The starting design is an 83-residue minibinder that sits against a ribosomal-protein-L7p-serine acetyltransferase from Methanosarcina, pairing its last strand with a strand of the target.

Target sequence: MNGEAVGSIALFIKNDVYCRSAEIAYWLGEPFWGRGIMSEAIKQLCQTAFEQYDIVRIFAEPYAHNFGSRKALEKAGFVLEGIMKKGIYKNGNYFDYCMYALIK

Starting binder sequence: GKLSPLVEELNGDLRLYVYEDGEIVDKLVIKNASSVEVEKDGDKLIFRYVRTKDGKKYEVLEVFVRISSASDYIRLTIERQIN

Co-folded model of the target and the binder:
Amino acid sequence: MNGEAVGSIALFIKNDVYCRSAEIAYWLGEPFWGRGIMSEAIKQLCQTAFEQYDIVRIFAEPYAHNFGSRKALEKAGFVLEGIMKKGIYKNGNYFDYCMYALIK
Amino acid sequence: GKLSPLVEELNGDLRLYVYEDGEIVDKLVIKNASSVEVEKDGDKLIFRYVRTKDGKKYEVLEVFVRISSASDYIRLTIERQIN
Repeated sequence: MNGEAVGSIALFIKNDVYCRSAEIAYWLGEPFWGRGIMSEAIKQLCQTAFEQYDIVRIFAEPYAHNFGSRKALEKAGFVLEGIMKKGIYKNGNYFDYCMYALIK
Repeated sequence: GKLSPLVEELNGDLRLYVYEDGEIVDKLVIKNASSVEVEKDGDKLIFRYVRTKDGKKYEVLEVFVRISSASDYIRLTIERQIN
């Protein structure tokens, strides 16, 4: 291996009144989709975050139509808390997004 | 495969290397970073360092672990603002 990543996931611990929560964001190269890779990576990072930090909530906000991302979150134990209608405006279009959360 | 770390500090850069069975399986160069610590936590190798961005300091964990369904590495990062 020459050390090049094929995907990435980052967890950002919040501050102030949200300091017990973290948000995740991630991507995975298309040739690697559908193999359980991202779901396992999400599980590993969340487990580490709960072990290393005093947080109780990890959340993600995928587009509602991003079914691949939603499945990866669900397989990682995240639960859909709601769908935010027209919550994103981008390039002249409105999009719905989801709130998914994993509670300790 | 047992993961082994190597850290080099040169001219304000941190260079993080991960070895498995004598081969480099990952490397990462971090600019404007300090205070690196390495921890083994079961099958995970964690690099903990501090970096500065826009005048704010962040504690960063780079987590290396073998993903059972993949031979390639996914970059796993945790970040918390500390000032």

Binder residues Y73, R75, T77 and E79, on strand 7, form a ladder of backbone hydrogen bonds with target V6, G7, I9, L11 and I13. Between them, binder I74, L76 and I78 rest on a mostly hydrophobic surface made by that target strand and a neighboring helix. Farther across the binder's sheet, K44, R48 and E59 hydrogen-bond to target Q44, Q52 and Y53, respectively.

All structures here are computer predictions, and all outcomes are calculated from their interfaces rather than measured. Each step makes one or more swaps in the current lead, the best binder so far, and they carry forward only if the variant ranks higher.

## Step 1: R75Q

Binder R75 pairs with the backbone of target G7 and I9 and leans on target S8. With glutamine here, the design ranks lower. The backbone bonds survive, but the contact with target S8 goes, as does the bond from binder E59 to target Y53. The shorter side chain may cover the target strand less well.

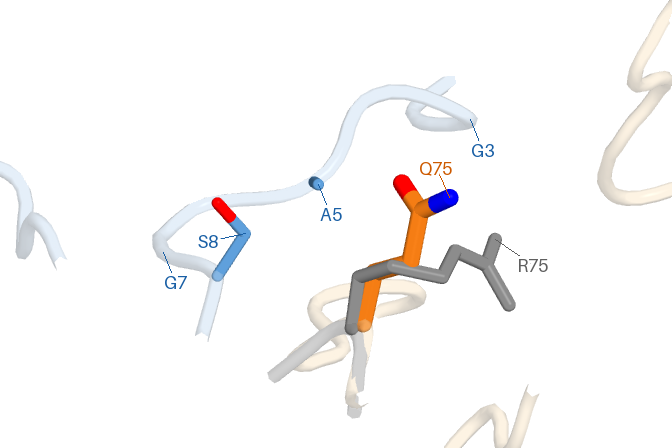
R75Q near target A5, G7 and S8, with the old side chain gray, the new one orange and target residues blue. In every panel, a dashed line is a polar contact in that particular model; a bond that most other predictions lack is treated as absent in the text.

## Step 2: V25P, E39Q and Y73V

Binder V25, on strand 3, grazes target G3; binder E39, on strand 4, grazes target Q52; and binder Y73 pairs with target V6. The combination ranks lower. Binder V73 keeps the pairing, P25 stays marginal and Q39 has no lasting contact. Proline lacks a backbone NH and may disturb strand 3, though no swap is isolated.

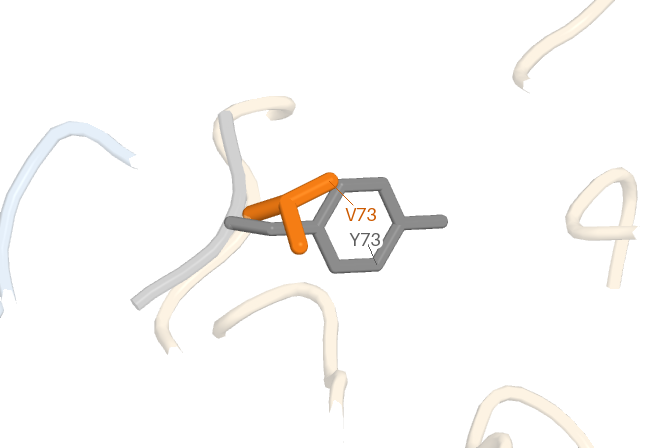
Y73V, with no target residue close enough to be drawn.

## Step 3: I24R, V63A and Y73H

Binder I24, on strand 3, only brushes target M1, and binder V63, on strand 6, does the same to target L45 and T48. Binder Y73 bonds to the backbone of target V6. This variant ranks higher and becomes the current lead.

Binder H73 keeps that bond and settles against target E4 and A5, while binder R24 and A63 make little or no contact. Binder V25 gains a backbone bond to target E4, and binder I67 reaches target F32. A like-charge approach between binder D41 and target E51 disappears, along with the bond from binder E59 to target Y53. Better engagement of the target's N-terminal loop may explain the gain, which belongs to the three swaps jointly.

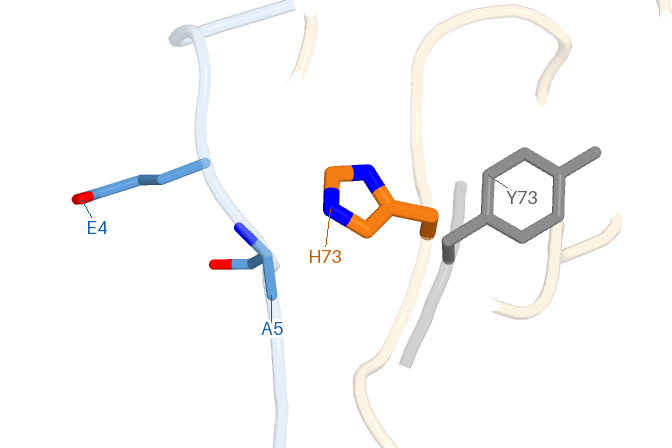
Y73H beside target E4 and A5.

## Step 4: I74L

In the current lead, binder I74 lies against target G7. Leucine, its isomer, ranks far lower, and the binder can no longer be placed reliably. Moving the branch away from the backbone may upset the strand or its packing among these particular neighbors, but there are no dependable contacts to check.

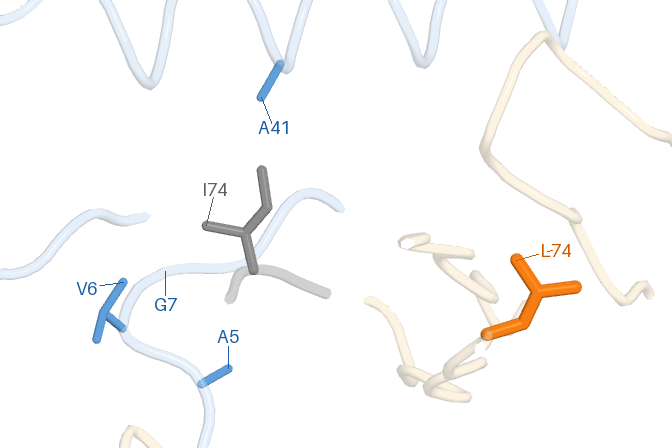
I74L laid onto the earlier pose, near target A5, V6, G7 and A41.

## Step 5: V25L, H73F and I78R

Binder V25 and H73 hold the target's N-terminal loop, while binder I78 nestles among target L11, L45, T48, A49 and Y53. Together the swaps rank far lower.

Binder L25 adds a backbone bond to target A5, and binder F73 keeps only its bond to target V6. Binder R78 leaves target L11 and A49 and bonds to target Q52, which binder R48 releases. A charge in a largely hydrophobic pocket is a plausible cost, although the other swaps may contribute.

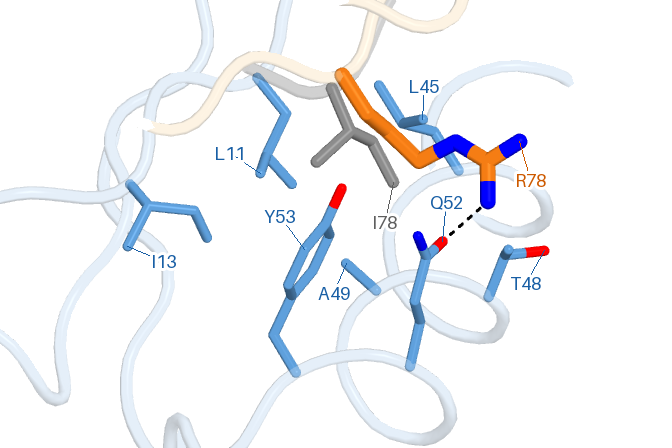
I78R among target L11, L45, T48, A49, Q52 and Y53.

## Step 6: V25T

Binder V25 bonds through its backbone to target E4. Threonine has nearly the same shape, with a hydroxyl replacing a methyl. The design ranks far lower, and no trustworthy placement emerges. A nonpolar side chain may help position strand 3, since the backbone bond alone does not explain the drop.

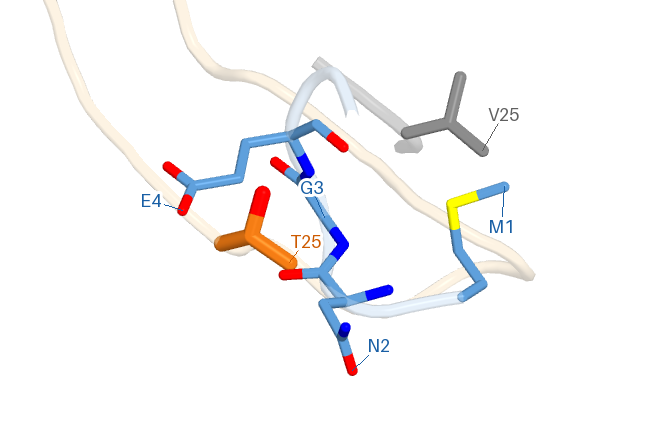
V25T laid onto the earlier pose, beside target M1 through E4.

## Step 7: K44E

Binder K44, on strand 5, only skims target Q44 and T48. Reversing its charge sends the design far lower in rank and leaves its position uncertain. Target E51 is nearby, so repulsion between acids is one possible cause. Charge can act without close packing.

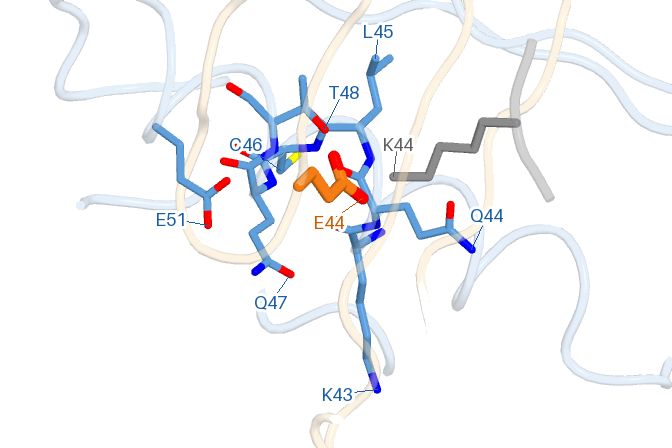
K44E laid onto the earlier pose, near target Q44, T48 and E51.

## Step 8: D72L, L76R and T77V

The binder's loop residue D72 touches target V6 and F32, and binder L76 rests on target I9. Binder T77 pairs with target I9 and L11 and touches target A10. The result ranks lower.

Binder R76 and V77 preserve the old contacts, but L72 has no steady partner and I67 slips off target F32. Either a loosened loop or a charge beside hydrophobic target I9 could be responsible.

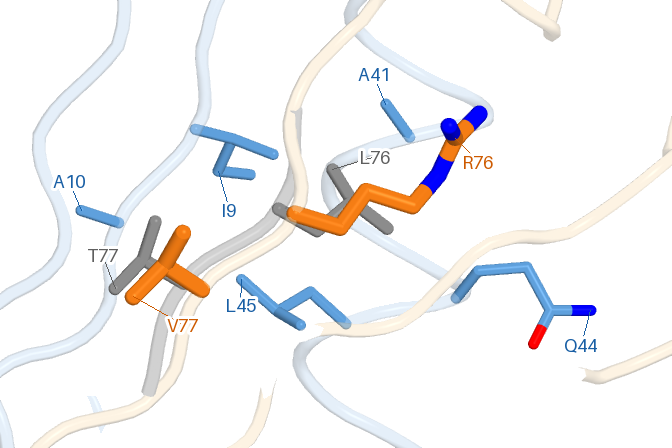
T77V and L76R near target I9, A10, A41, Q44 and L45.

## Step 9: K44R, R48M and E79H

On strand 5, binder K44 skims the target helix and binder R48 bonds to target Q52. Binder E79 pairs with target L11 and I13 and lies against target F12. This set ranks far lower, with no dependable arrangement of the complex. Methionine cannot reproduce arginine's charge or hydrogen bond, which may matter, but the three effects cannot be separated.

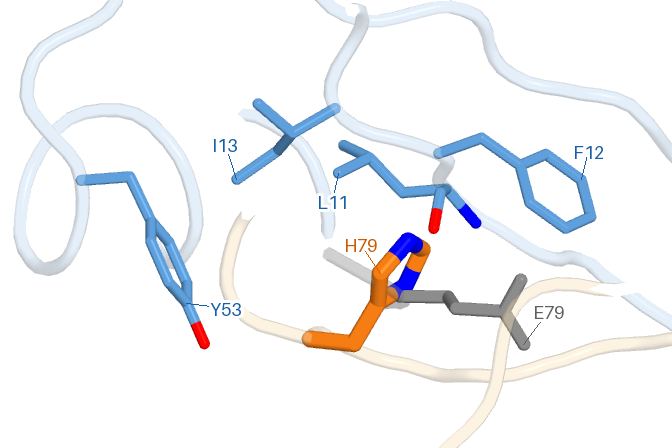
E79H near target L11, F12, I13 and Y53.

## Step 10: K44R, R48E and R80A

Binder K44 and R48 face target Q44, T48 and Q52, while binder R80 covers target I13 and Y53. The variant ranks far lower, and its placement is unresolved. Reversing one arginine's charge near target E51 and trimming another to a methyl could each be costly.

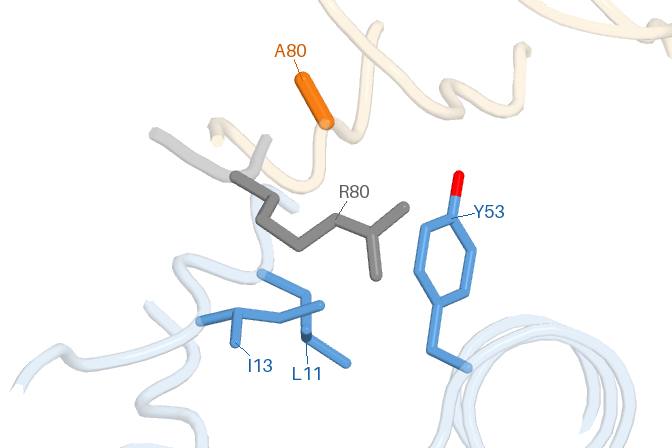
R80A laid onto the earlier pose, near target L11, I13 and Y53.

## Step 11: I78L

Binder I78 fills the pocket lined by target L11, L45, T48, A49 and Y53. With leucine as the only change, the design ranks far lower. The binder shifts, its L78 merely grazes target V6, and its R48 loses target Q52. Since size and hydrophobicity hardly change, the site appears to depend on isoleucine's shape.

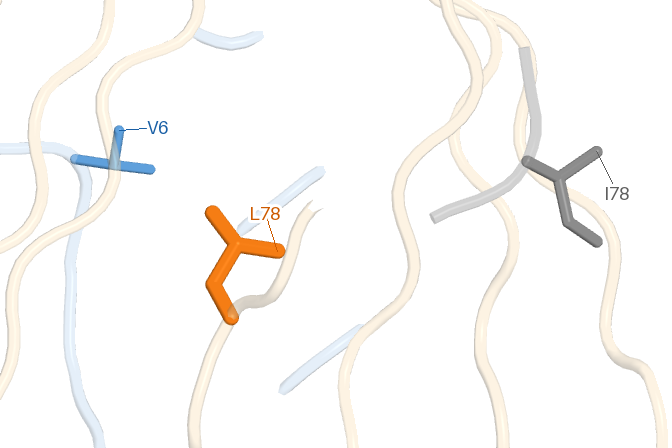
I78L near target V6, with the old binder laid onto the new pose.

## Step 12: R48I

Binder R48 hydrogen-bonds to target Q52. Isoleucine in its place ranks far lower and yields no reliable complex. Losing this arginine could therefore account for steps 9 and 10 as well. Its length or positive charge may help orient the binder, though the contacts do not settle how.

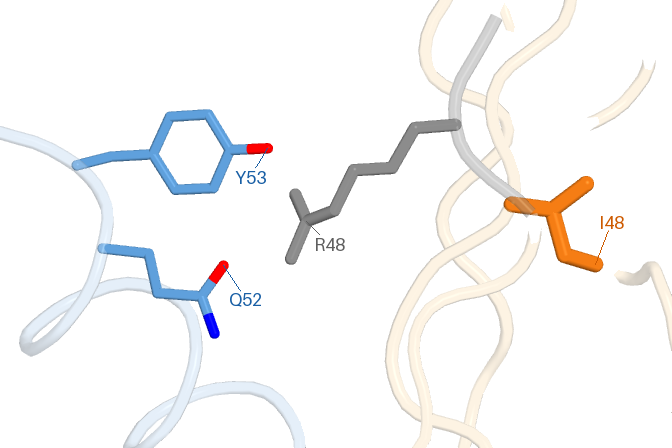
R48I laid onto the earlier pose, beside target Q52 and Y53.

## Step 13: D26F

Binder D26, on strand 3, sits against target E4. The phenylalanine variant ranks lower. The new residue only brushes target N2 and E4, and although binder I78 gains target I13, contacts with target F32 and A5 are lost elsewhere. A bulky ring probably suits this polar stretch of loop poorly.

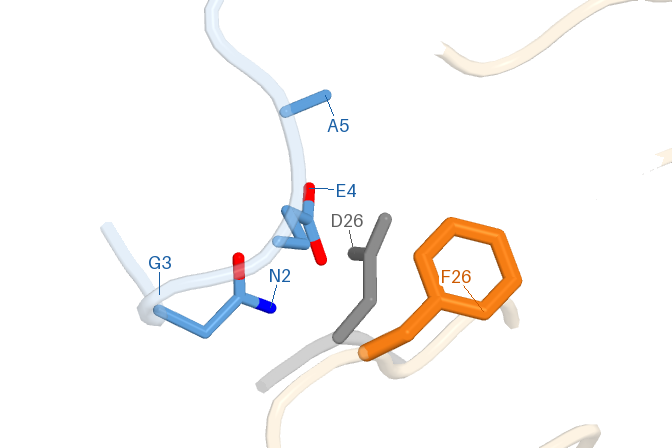
D26F beside target N2, G3, E4 and A5.

## Step 14: V25A, D72L and E79R

Binder V25 bonds to target E4, binder D72 touches target V6 and F32, and binder E79 runs along target L11 to I13. These swaps rank lower.

Binder L72 and R79 retain those partners, but A25 disengages. Binder residues 65 to 67 gain contacts at target E40 and Q44, while binder H73 and R75 let go of target A5. A looser hold on the N-terminal loop may outweigh the gains on the helix.

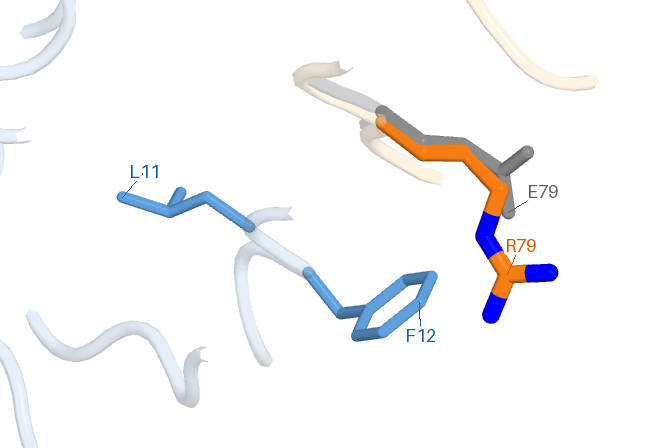
E79R beside target L11 and F12.

## Step 15: L76V

Binder L76 rests on target I9, midway along the paired strand. Valine ranks higher, and this design becomes the current lead.

Though smaller, binder V76 touches both target I9 and L45. Its branch next to the backbone favors a strand and may let the binder seat better against the helix. The gain comes even though binder I78 loses target A49 and binder R48 loses its bond to target Q52, so that bond alone is unlikely to explain the arginine's importance.

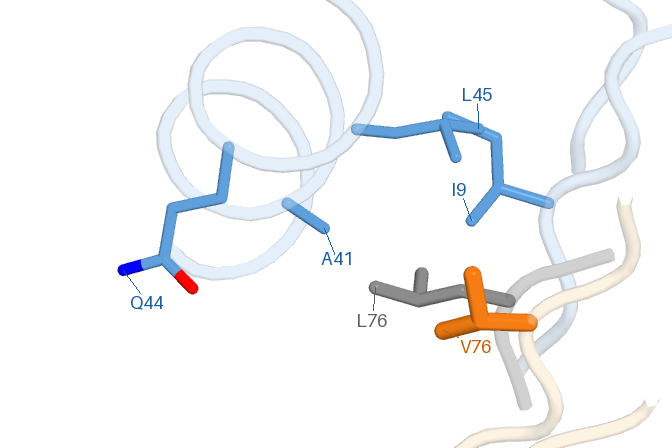
L76V near target I9, A41, Q44 and L45.

## Step 16: I67M

Binder I67, in the loop before strand 7, leans on target F32 and I37. Methionine here ranks lower. It keeps target I37 but trades target F32 for V6, suggesting that the stiffer, branched isoleucine fits this hydrophobic patch better.

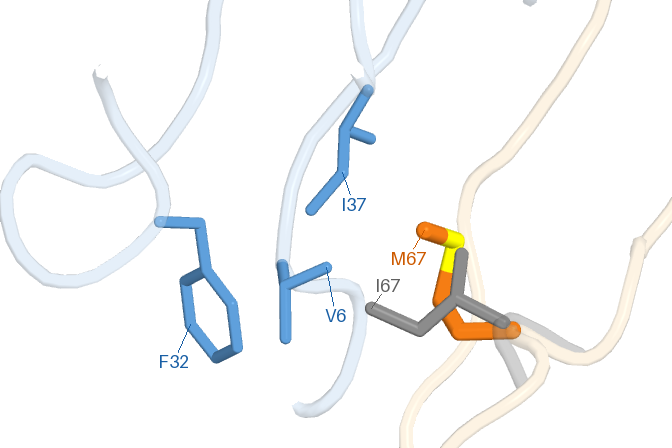
I67M among target V6, F32 and I37.

## Step 17: E20Q, I74L and E79A

Binder E20, on strand 2, has no lasting target contact. Binder I74 lies on target G7, and binder E79 follows target L11 to I13. The variant ranks about level with the current lead, which stays.

Binder Q20 remains uninvolved, A79 keeps the old contacts, and L74 adds target V6 and I37. Leucine was very costly in step 4, so its effect evidently depends on context. Nearby binder V76 may accommodate it, or the accompanying swaps may compensate.

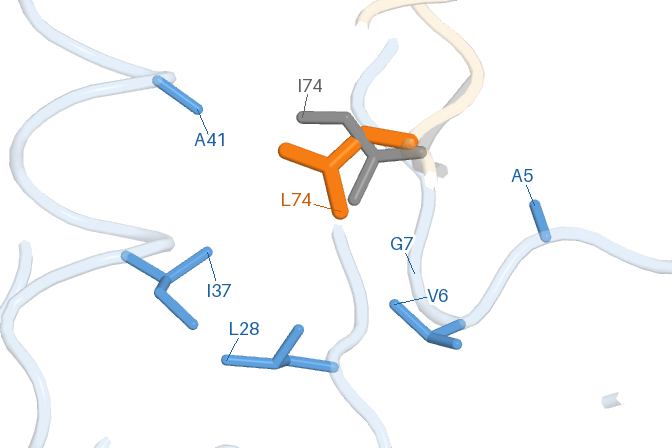
I74L near target V6, G7, I37 and A41.

## Step 18: V25S, H73Y and I78W

Binder V25 engages target M1 and E4, binder H73 spans target E4 to V6, and binder I78 meets target L11, L45 and Y53. The design ranks far lower.

Binder Y73 and W78 both gain contacts, including hydrogen bonds to the backbone of target A5 and L45, respectively. However, binder S25 detaches and binder D26 loses target E4. Releasing strand 3 or crowding the pocket with tryptophan may be the cost; extra contacts need not mean a better fit.

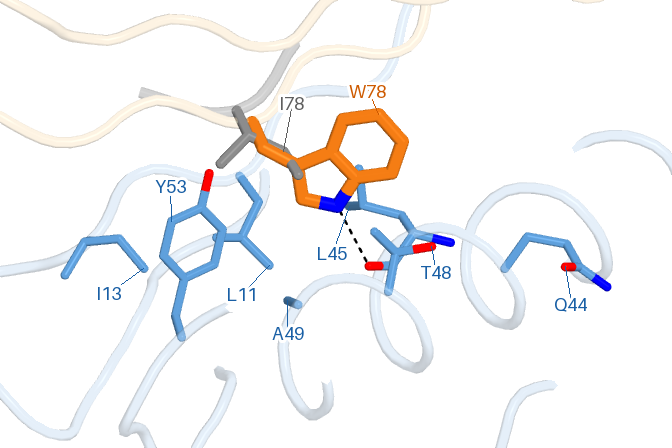
I78W among target L11, L45, T48, A49 and Y53.

## Step 19: H73F, R75N and Q81Y

Besides their backbone pairing, binder H73 touches target E4 and A5, and binder R75 touches target A5. At the strand's far end, binder Q81 hydrogen-bonds to target N15. This combination ranks lower.

The ladder holds, but binder F73 and N75 lose their packing, and binder Y81 touches target N15 without the bond. Binder R24 and D26 gain hydrogen bonds to the target's N-terminal loop, apparently too little to offset the losses.

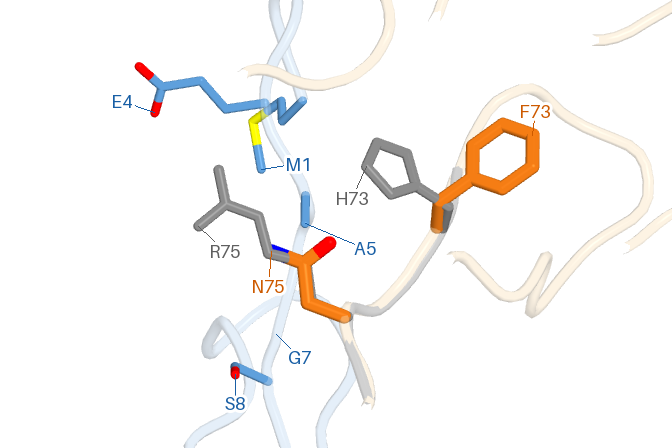
R75N and H73F near target E4, A5, G7 and S8.

## What the target wants

The best design overall comes from step 15 and carries I24R, V63A, Y73H and L76V. It ranks higher than the start, and its interface is predicted with confidence.

Final binder sequence: GKLSPLVEELNGDLRLYVYEDGERVDKLVIKNASSVEVEKDGDKLIFRYVRTKDGKKYEVLEAFVRISSASDHIRVTIERQIN

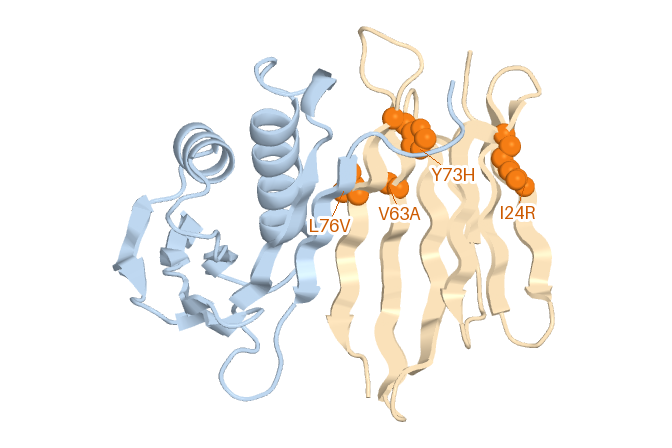
The whole final complex, with the target pale blue, the binder pale orange and side chains that differ from the start as orange spheres.

The predictions favor a binder strand, residues 73 to 81, running along target V6 to N15 and held by backbone hydrogen bonds. That ladder survives in many lower-ranked designs, so side chains matter too. On the binder's hydrophobic face, the preference is for compact residues branched next to the backbone: valine at 76 against target I9 and L45, and isoleucine at 78 against target L11, L45 and Y53. Isoleucine also suits binder position 67, beside target F32 and I37, and is the safer choice at binder position 74.

Around this core, the models favor holding the target's N-terminal loop with binder V25, D26 and R75, plus H73, whose benefit is seen only alongside other swaps. They also favor keeping the binder's positive K44 and R48 near the target helix. Binder Q81 offers a polar partner for target N15, while binder position 79 seems to work mainly through its backbone.

The changes to avoid in the binder, by these predictions, are a polar residue at 25, a bulky ring at 26, an acid at 44, loss of arginine at 48, and added charge, extra bulk or altered branching at 78.